# A minibinder for a Caenispirillum MEDS domain-containing protein

We started from a 63-residue minibinder with three helices and one short strand, modelled against a MEDS domain-containing protein from Caenispirillum.

Target: MDAIGRIMAGVLANGGSTDYFACETELDLIHDHLVQRGIPRELLAEPHFQFRDARSTYAPGGRFDPAAMLSTLRRAYADMHGKVSGTVFFTGEMDWSLDPGLPGVDDLVSYERQVNAVVTDSPFSAICQYDARLFDGELLFQILKAHPLMLVRNQIVPNPYYEPPSEAEARACCDGHAHGHA

Starting binder: MKKELEILEKFKEYVLEVIKKGNDTDIDSYQIIYQMKLTIMKVPPDVVEEFFDKLKDYLEKLL

The predicted pose of the binder on its target:
């Protein structure tokens, strides 16, 4: 929480918005942390701050559909972009994806790669939170390849395994195969 | 050893040095976050060794 809380506080203090998708973290913990960092209570509400259940946000109706979640992020960005002057920031705890009965989780890596393309048209900042104790090495490596940067403690480090979008992937995102799909 | 395992060892050494330095790197998120429109993977500091062990085990299976 310390690093994420510092980032959220910085975003809020500079006129941005934060949206937290929680699996286990309670709202009161986040609020207490932000108050301790000097964030005024009026910024702990819409449009500046939102708190959502991760499972119901990523998998509404009990199914994870990457296209639907990407559309959710695009809409959330568009709604917020006109209401705040600073960064639109999303962060999500990814523990919901470990539910063995949840249809669609096999597409998690594809989703993570596609978020990189979405930020070209909807320039938000995002942190996807993975607890390495909970995920296996194959999934962690595939997720690592989808992210250019890694947050460890209070440090942002370059990831040498990052695979940028291919020319075809970048072109498809810009030419309309990814945008407007929802 | 494959080149991928050599990259992993150097990456691990770098991350452990970053953690060992403690608060000498400030995530002054104002500049980085407001100018970075990218996804970031988070690994809690108390599980960094386990993270790299899992990656090593996976990469070794690929050889």
């Amino acid at each position: 929480m310390d690093a994420i809380g510092r980032i959220m506080a910085g975003v809020l203090a500079n006129g941005g918005s934060t949206d937290y998708f929680a699996c286990e973290t309670e709202l009161d913990l986040i609020h207490d942390h932000l108050v301790q960092r000097g964030i005024p209570r009026e910024l702990l509400a819409e449009p500046h701050f939102q708190f959502r259940d991760a499972r119901s946000t990523y998998a509404p109706g009990g199914r994870f559909d990457p296209a639907a979640m990407l559309s959710t992020l695009r809409r959330a960005y568009a709604d917020m972009h006109g209401k705040v002057s600073g960064t639109v920031f999303f962060t999500g705890e990814m523990d919901w994806s470990l539910d063995p009965g949840l249809p669609g989780v096999d597409d998690l890596v594809s989703y993570e790669r596609q978020v990189n393309a979405v930020v070209t048209d909807s320039p938000f900042s995002a942190i996807c939170q993975y607890d390495a104790r909970l995920f296996d090495g194959e999934l962690l490596f595939q997720i690592l390849k989808a992210h250019p940067l890694m947050l460890v403690r209070n440090q942002i480090v370059p990831n040498p395994y990052y695979e940028p979008p291919s020319e075809a992937e970048a072109r498809a995102c810009c030419d309309g195969h990814a945008h407007g799909h929802a | 050893m494959k080149k991928e395992l050599e990259i992993l060892e150097k990456f691990k050494e770098y991350v452990l040095e970053v953690i060992k330095k403690g608060n000498d790197t400030d995530i002054d998120s104002y500049q980085i976050i407001y100018q970075m429109k990218l996804t970031i993977m988070k690994v809690p500091p108390d599980v960094v060794e386990e993270f790299f062990d899992k990656l090593k085990d996976y990469l070794e299976k690929l050889l």

The binder's strand, residues 38 to 42, lay between two target strands, pairing with Ala126 to Tyr130 on one side and Leu149 to Leu151 on the other. Helix 1 ran along the target's Met150 to Tyr161, helix 2 met its Ile7 to Asn14, and helix 3 covered its Ala132 to Leu144.

All structures and binding effects here are model predictions, not experimental findings. Each mutant was compared with the baseline, the best design up to that point.

## Helix 2, the strand and helix 3

We began with Ser29Leu/Ile40Leu. Ser29 touched the target's Ile7, while Ile40, in mid-strand, packed against the target's Ile127, Leu149, Met150, Leu151 and Ile156. The binder bearing this pair was predicted to fall far short of the baseline. It had no reliable docked position. Moving a side-chain branch may have spoiled the fit at 40, or leucine may have crowded position 29.

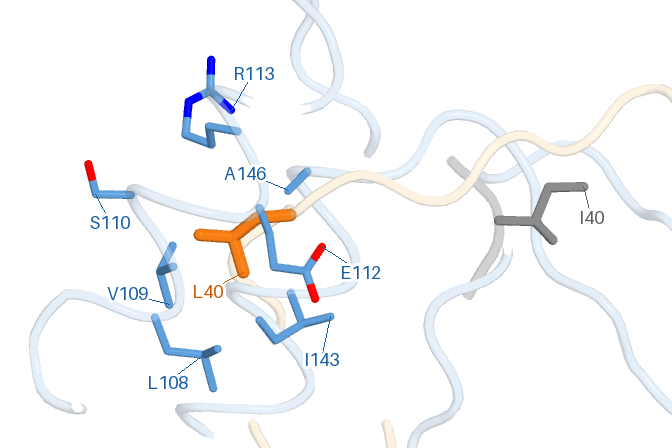
Ile40Leu overlaid on the earlier pose, with the old side chain gray, the new one orange and target residues, including Glu112, Ile143 and Ala146, blue. Here and below, any dashes link polar atoms that lie close in one sampled model; only those that persist from model to model count as bonds in the text.

Next came Lys37Arg/Glu50Tyr. Lys37, just before the strand, touched the target's Pro123 and Phe124 and hydrogen-bonded to the Pro123 backbone; Glu50, in helix 3, rested against the target's Arg133. The prediction: a much worse binder. The model could not place it confidently. Losing an acid beside Arg133 might have mattered, but neither substitution was tried alone.

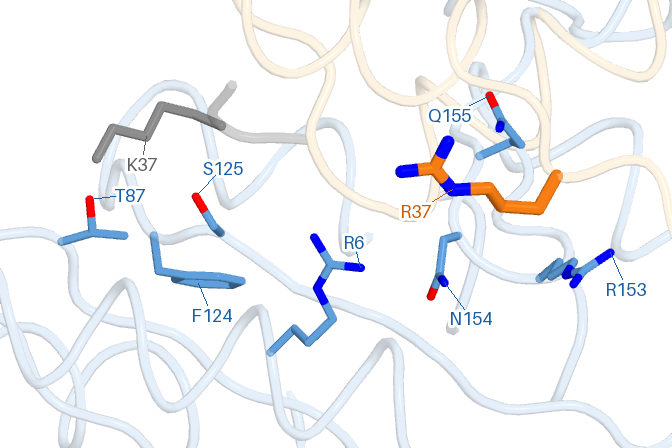
Lys37Arg overlaid on the earlier pose, with target Thr87, Phe124 and Ser125.

Phe51Trp enlarged a helix 3 ring that sat among the target's Ala132, Leu140, Leu144 and Met150. So, this mutant versus the baseline: it was expected to bind far more weakly. No dependable pose emerged, suggesting that this hydrophobic pocket had too little room for an indole.

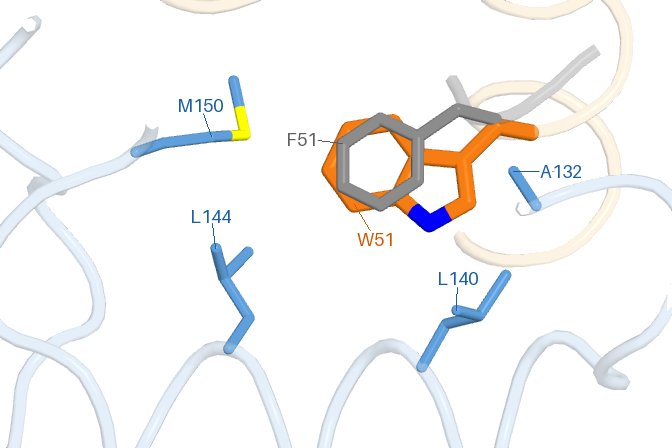
Phe51Trp overlaid on the earlier pose, with target Ala132, Leu140, Leu144 and Met150.

## The strand's ends and the loop after helix 1

In Ile19Met/Lys42Gln, the outgoing Ile19 of helix 1 contacted the target's Val152 and Arg153. Lys42, ending the strand, lay against the target's Ile4, Gln129 and Leu151. In this mutant, the binder's predicted hold was stronger, and it became the baseline.

Met19 packed on both Val152 and Arg153. Gln42 kept the strand pairing and exchanged the Ile4 contact for Ile127. A neutral amide may have suited this partly nonpolar site better than a charge, though the flexible methionine could equally explain the gain.

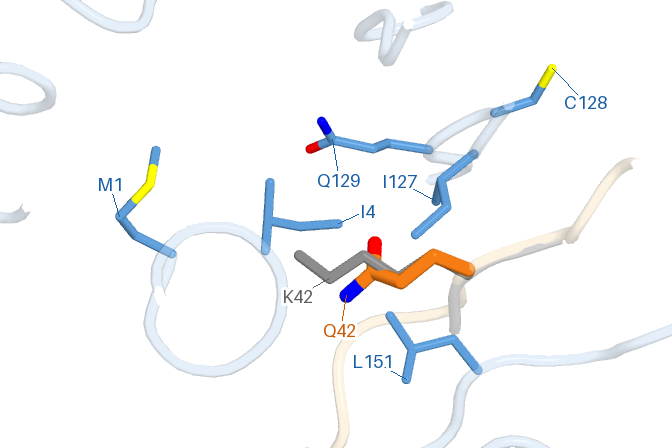
Lys42Gln with target Ile4, Ile127, Gln129 and Leu151.

Lys37Val/Lys54Trp replaced two lysines. Lys37 touched the target's Pro123; Lys54, in helix 3, packed on the target's Leu140 and hydrogen-bonded to the backbone of Ala132, Arg133 and Phe135. The pair greatly weakened modelled binding, leaving no trustworthy pose. Tryptophan could hardly reproduce the amine's bonding to those carbonyls, a plausible cause, although Val37 may have contributed.

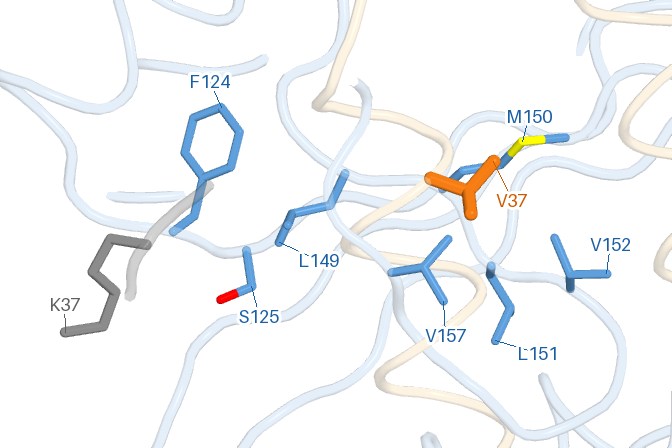
Lys37Val overlaid on the earlier pose, with target Phe124, Ser125 and Leu149 to Val152.

Then came Thr25Leu/Leu38Ser. Thr25, in the loop after helix 1, only grazed the target's Arg6, while Leu38, opening the strand, packed on the target's Pro148 and Leu149. Relative to the baseline, the pair strengthened the computed association, and both substitutions were carried forward.

Leu25 reached the target's Arg6, Ile7 and Asn154. Nearby, the binder's Asp24 gained a salt bridge to Arg6, and its Asn23 gained backbone hydrogen bonds to Arg6 and Asn154. Ser38 gave up the side-chain packing but stayed paired with the target's Ala126. A better-anchored loop may explain the gain, though the two effects were not separated.

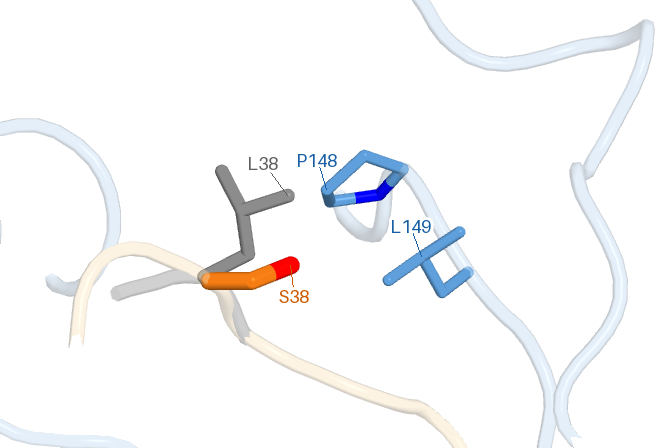
Leu38Ser with target Pro148 and Leu149.

## Helix 1 and the middle of the strand

Phe11Pro/Tyr30Leu changed two helical positions. Phe11, in helix 1, packed on the target's Met150 and Pro160, while Tyr30, in helix 2, just brushed its Arg6. The binder bearing these substitutions badly underperformed the baseline in the prediction. Its placement was uncertain. Proline removes both the ring and a backbone hydrogen-bond donor, making it the likelier culprit within a helix.

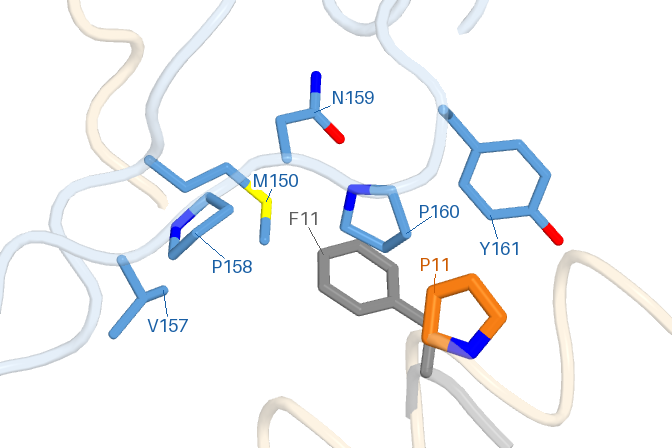
Phe11Pro with target Met150, Pro160 and Tyr161.

Ile40Tyr/Leu55Arg altered the isoleucine nestled between the target's strands and a helix 3 leucine resting on the target's Leu140 and Phe141. The computed result: a far poorer binder. No convincing complex formed. Tyrosine may have been too large for its site, and arginine too polar for its own.

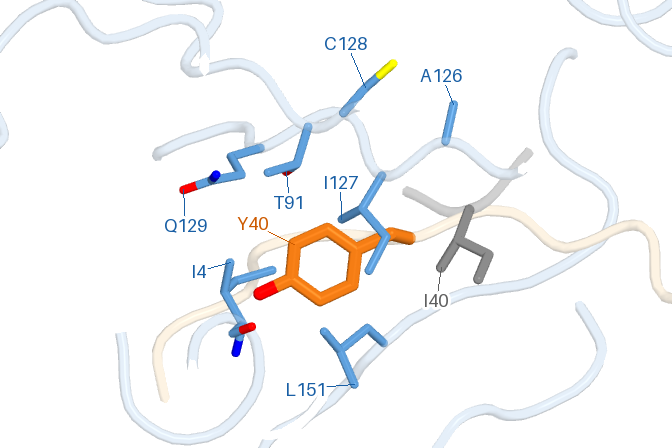
Ile40Tyr overlaid on the earlier pose, with target Ala126 to Gln129 and Leu151.

Thr39His changed a strand residue that touched the target's Val115 and hydrogen-bonded to its Asn116. So, Thr39His versus the baseline: the mutant was predicted to bind more tightly, and it became the new baseline.

His39 hydrogen-bonded to the target's Glu112, Asn116 and His147, and also packed on Val115 and Pro148. Next door, the binder's Ser38 gained hydrogen bonds to the target's Phe124 backbone and Ser125. The gain belonged to this one substitution, probably because imidazole reached polar partners that threonine could not.

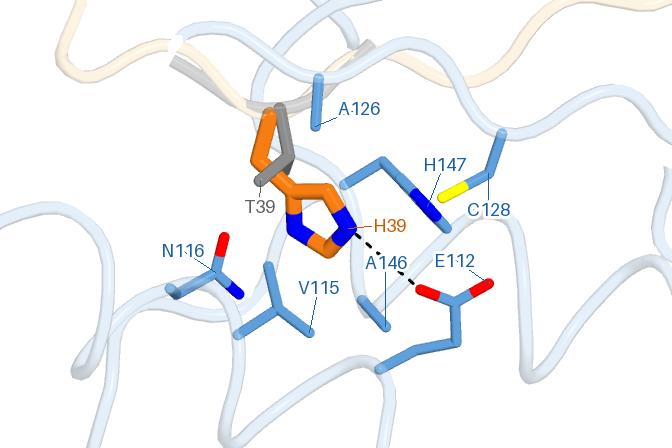
Thr39His with target Glu112, Val115, Asn116 and His147.

In Tyr30Leu/Ile40Gly, the old Tyr30 skimmed the target's Arg6, Ile7 and Gly10, and Ile40 still filled its hydrophobic site. This mutant's modelled hold on the target was weaker. Leu30 scarcely reached the target's Ile7. Gly40 kept its backbone bonds to the target's Ala126 and Cys128 but lost all the packing. Together with the leucine and tyrosine mutants, this suggested that isoleucine's particular shape mattered, although each carried another substitution.

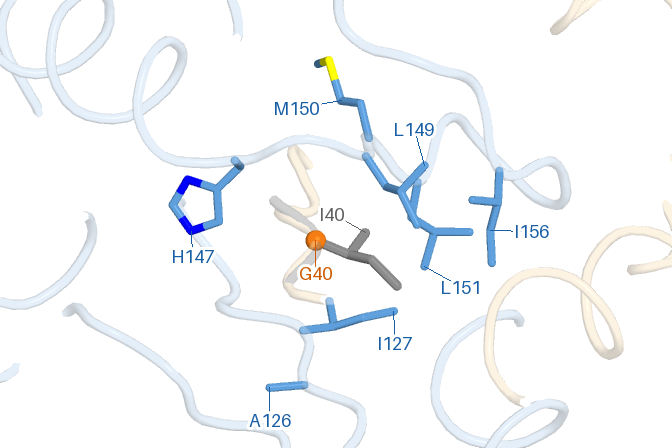
Ile40Gly with target Ile127, Leu149, Met150, Leu151 and Ile156.

## The helices and the loop after helix 1

Phe11Val/Asp26Tyr came next. Phe11 now packed on the target's Met150, Pro160 and Tyr161; Asp26, in the loop, paired its backbone with the target's Asn154 and touched Gln155. The substitutions sharply weakened predicted binding. Val11 retained only Pro160. Tyr26 contacted the target's Arg6 and Asn154, but the backbone pairing disappeared, as did the salt bridge from the binder's Asp24. Either the smaller side chain at 11 or the rearranged loop could have been responsible.

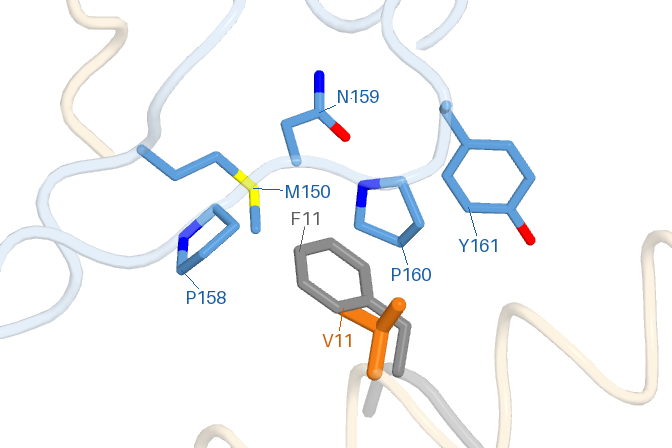
Phe11Val with target Met150, Pro160 and Tyr161.

Phe11Gln/Asp24Val replaced the same ring along with the aspartate that bridged to the target's Arg6. Relative to the baseline, the pair greatly weakened the modelled association. Gln11 hydrogen-bonded to the target's Pro158 backbone and touched Pro160, but lost Met150 and Tyr161. Val24 made only glancing contacts. The new hydrogen bond apparently could not make up for losing both aromatic packing and a salt bridge.

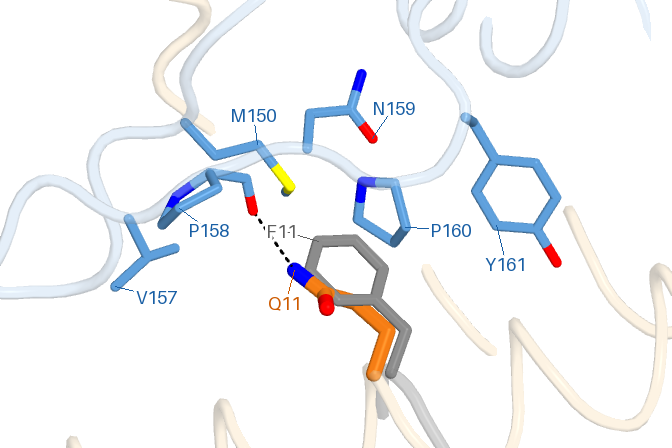
Phe11Gln with target Met150, Pro158, Pro160 and Tyr161.

In Asn23Thr/Ile33Gln, the outgoing Asn23 made a backbone hydrogen bond to the target's Asn154. Ile33, in helix 2, packed on the target's Ile7, Phe89, Ser125, Ile127 and Ile156. The binder bearing this pair was expected to underperform the baseline. Thr23 hardly met Asn154, Gln33 found no stable contact, and the binder's Leu25 lost its packing. A polar amide probably suited that greasy patch poorly, though the loop change may also have counted.

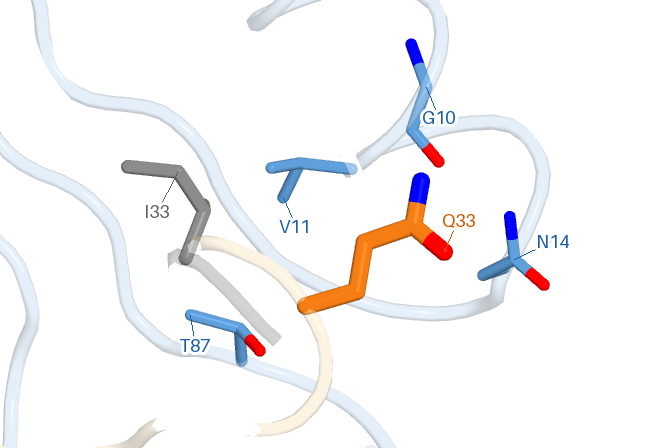
Ile33Gln, with the old binder overlaid on the new pose, and target Gly10, Val11, Asn14 and Thr87.

Leu25Ile/Leu55Arg changed the loop leucine touching the target's Ile7 and Asn154, and the helix 3 leucine on its Leu140 and Phe141. The prediction: a much worse binder. Ile25 kept its contacts and added the target's Ala3 and Arg6. Arg55 lost Leu140 and sat near the target's Lys145, while helix 1 lost its backbone bonds to the target's Tyr161. Lost packing and charge repulsion at 55 seemed the likelier causes, consistent with the earlier Leu55Arg mutant.

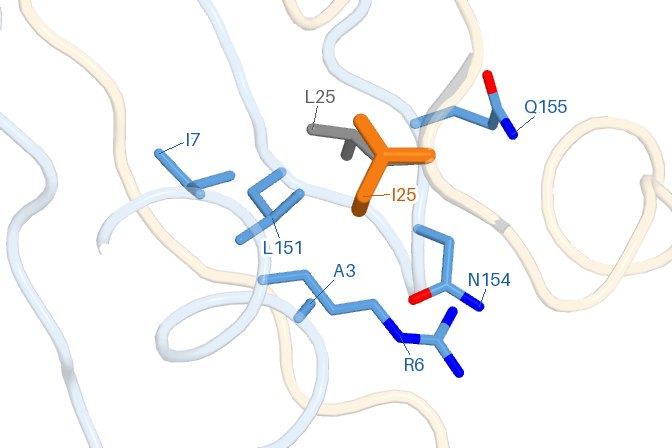
Leu25Ile with target Ala3, Arg6, Ile7 and Asn154.

Tyr30Glu/Tyr58Asn replaced the lightly engaged Tyr30 and a helix 3 tyrosine lying on the target's Gly137, Glu138 and Phe141. So, this mutant versus the baseline: its predicted binding was weaker. Glu30 made no lasting contact, and Asn58 kept Gly137 and Glu138 but lost Phe141. That missing aromatic contact was a plausible cause, though it was not isolated.

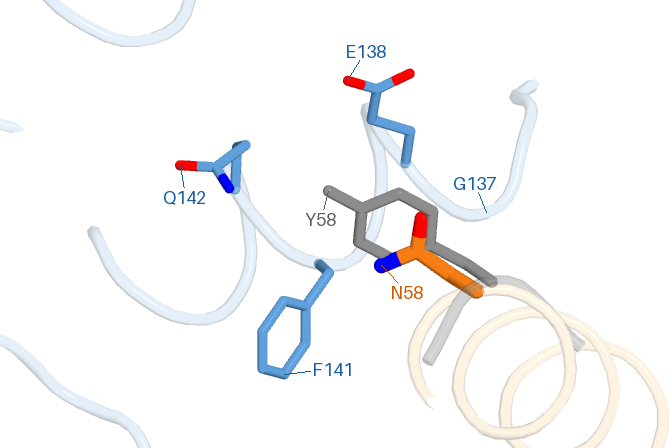
Tyr58Asn with target Gly137, Glu138, Phe141 and Gln142.

## The whole interface

The best design carried Ile19Met/Thr25Leu/Leu38Ser/Thr39His/Lys42Gln. It was predicted to bind far better than the starting design, with a confidently modelled interface.

Final binder: MKKELEILEKFKEYVLEVMKKGNDLDIDSYQIIYQMKSHIMQVPPDVVEEFFDKLKDYLEKLL

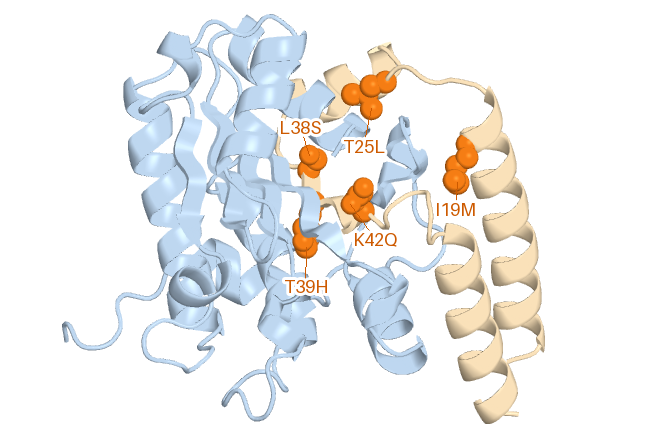
The final complex, with the target pale blue, the binder pale orange and side chains that differ from the start as orange spheres.

The predictions favored a binder strand paired with both target strands, with isoleucine at 40 for hydrophobic packing and histidine at 39 to reach the target's Glu112, Asn116 and His147. Around it, they favored aromatic rings at binder positions 11, 51 and 58, aliphatic side chains at 33 and 55, and Lys54 against the target's backbone. In the loop, they favored Leu25 beside Asp24, which bridged to the target's Arg6. Met19, Ser38 and Gln42 belonged to favorable pairs, with their individual shares unknown.

The models disfavored tryptophan at 51. With less certainty, since these substitutions came in pairs, they also disfavored reshaping Ile40, removing the ring at 11, putting a polar residue at 33, or placing a positive charge at 55 near the target's Lys145.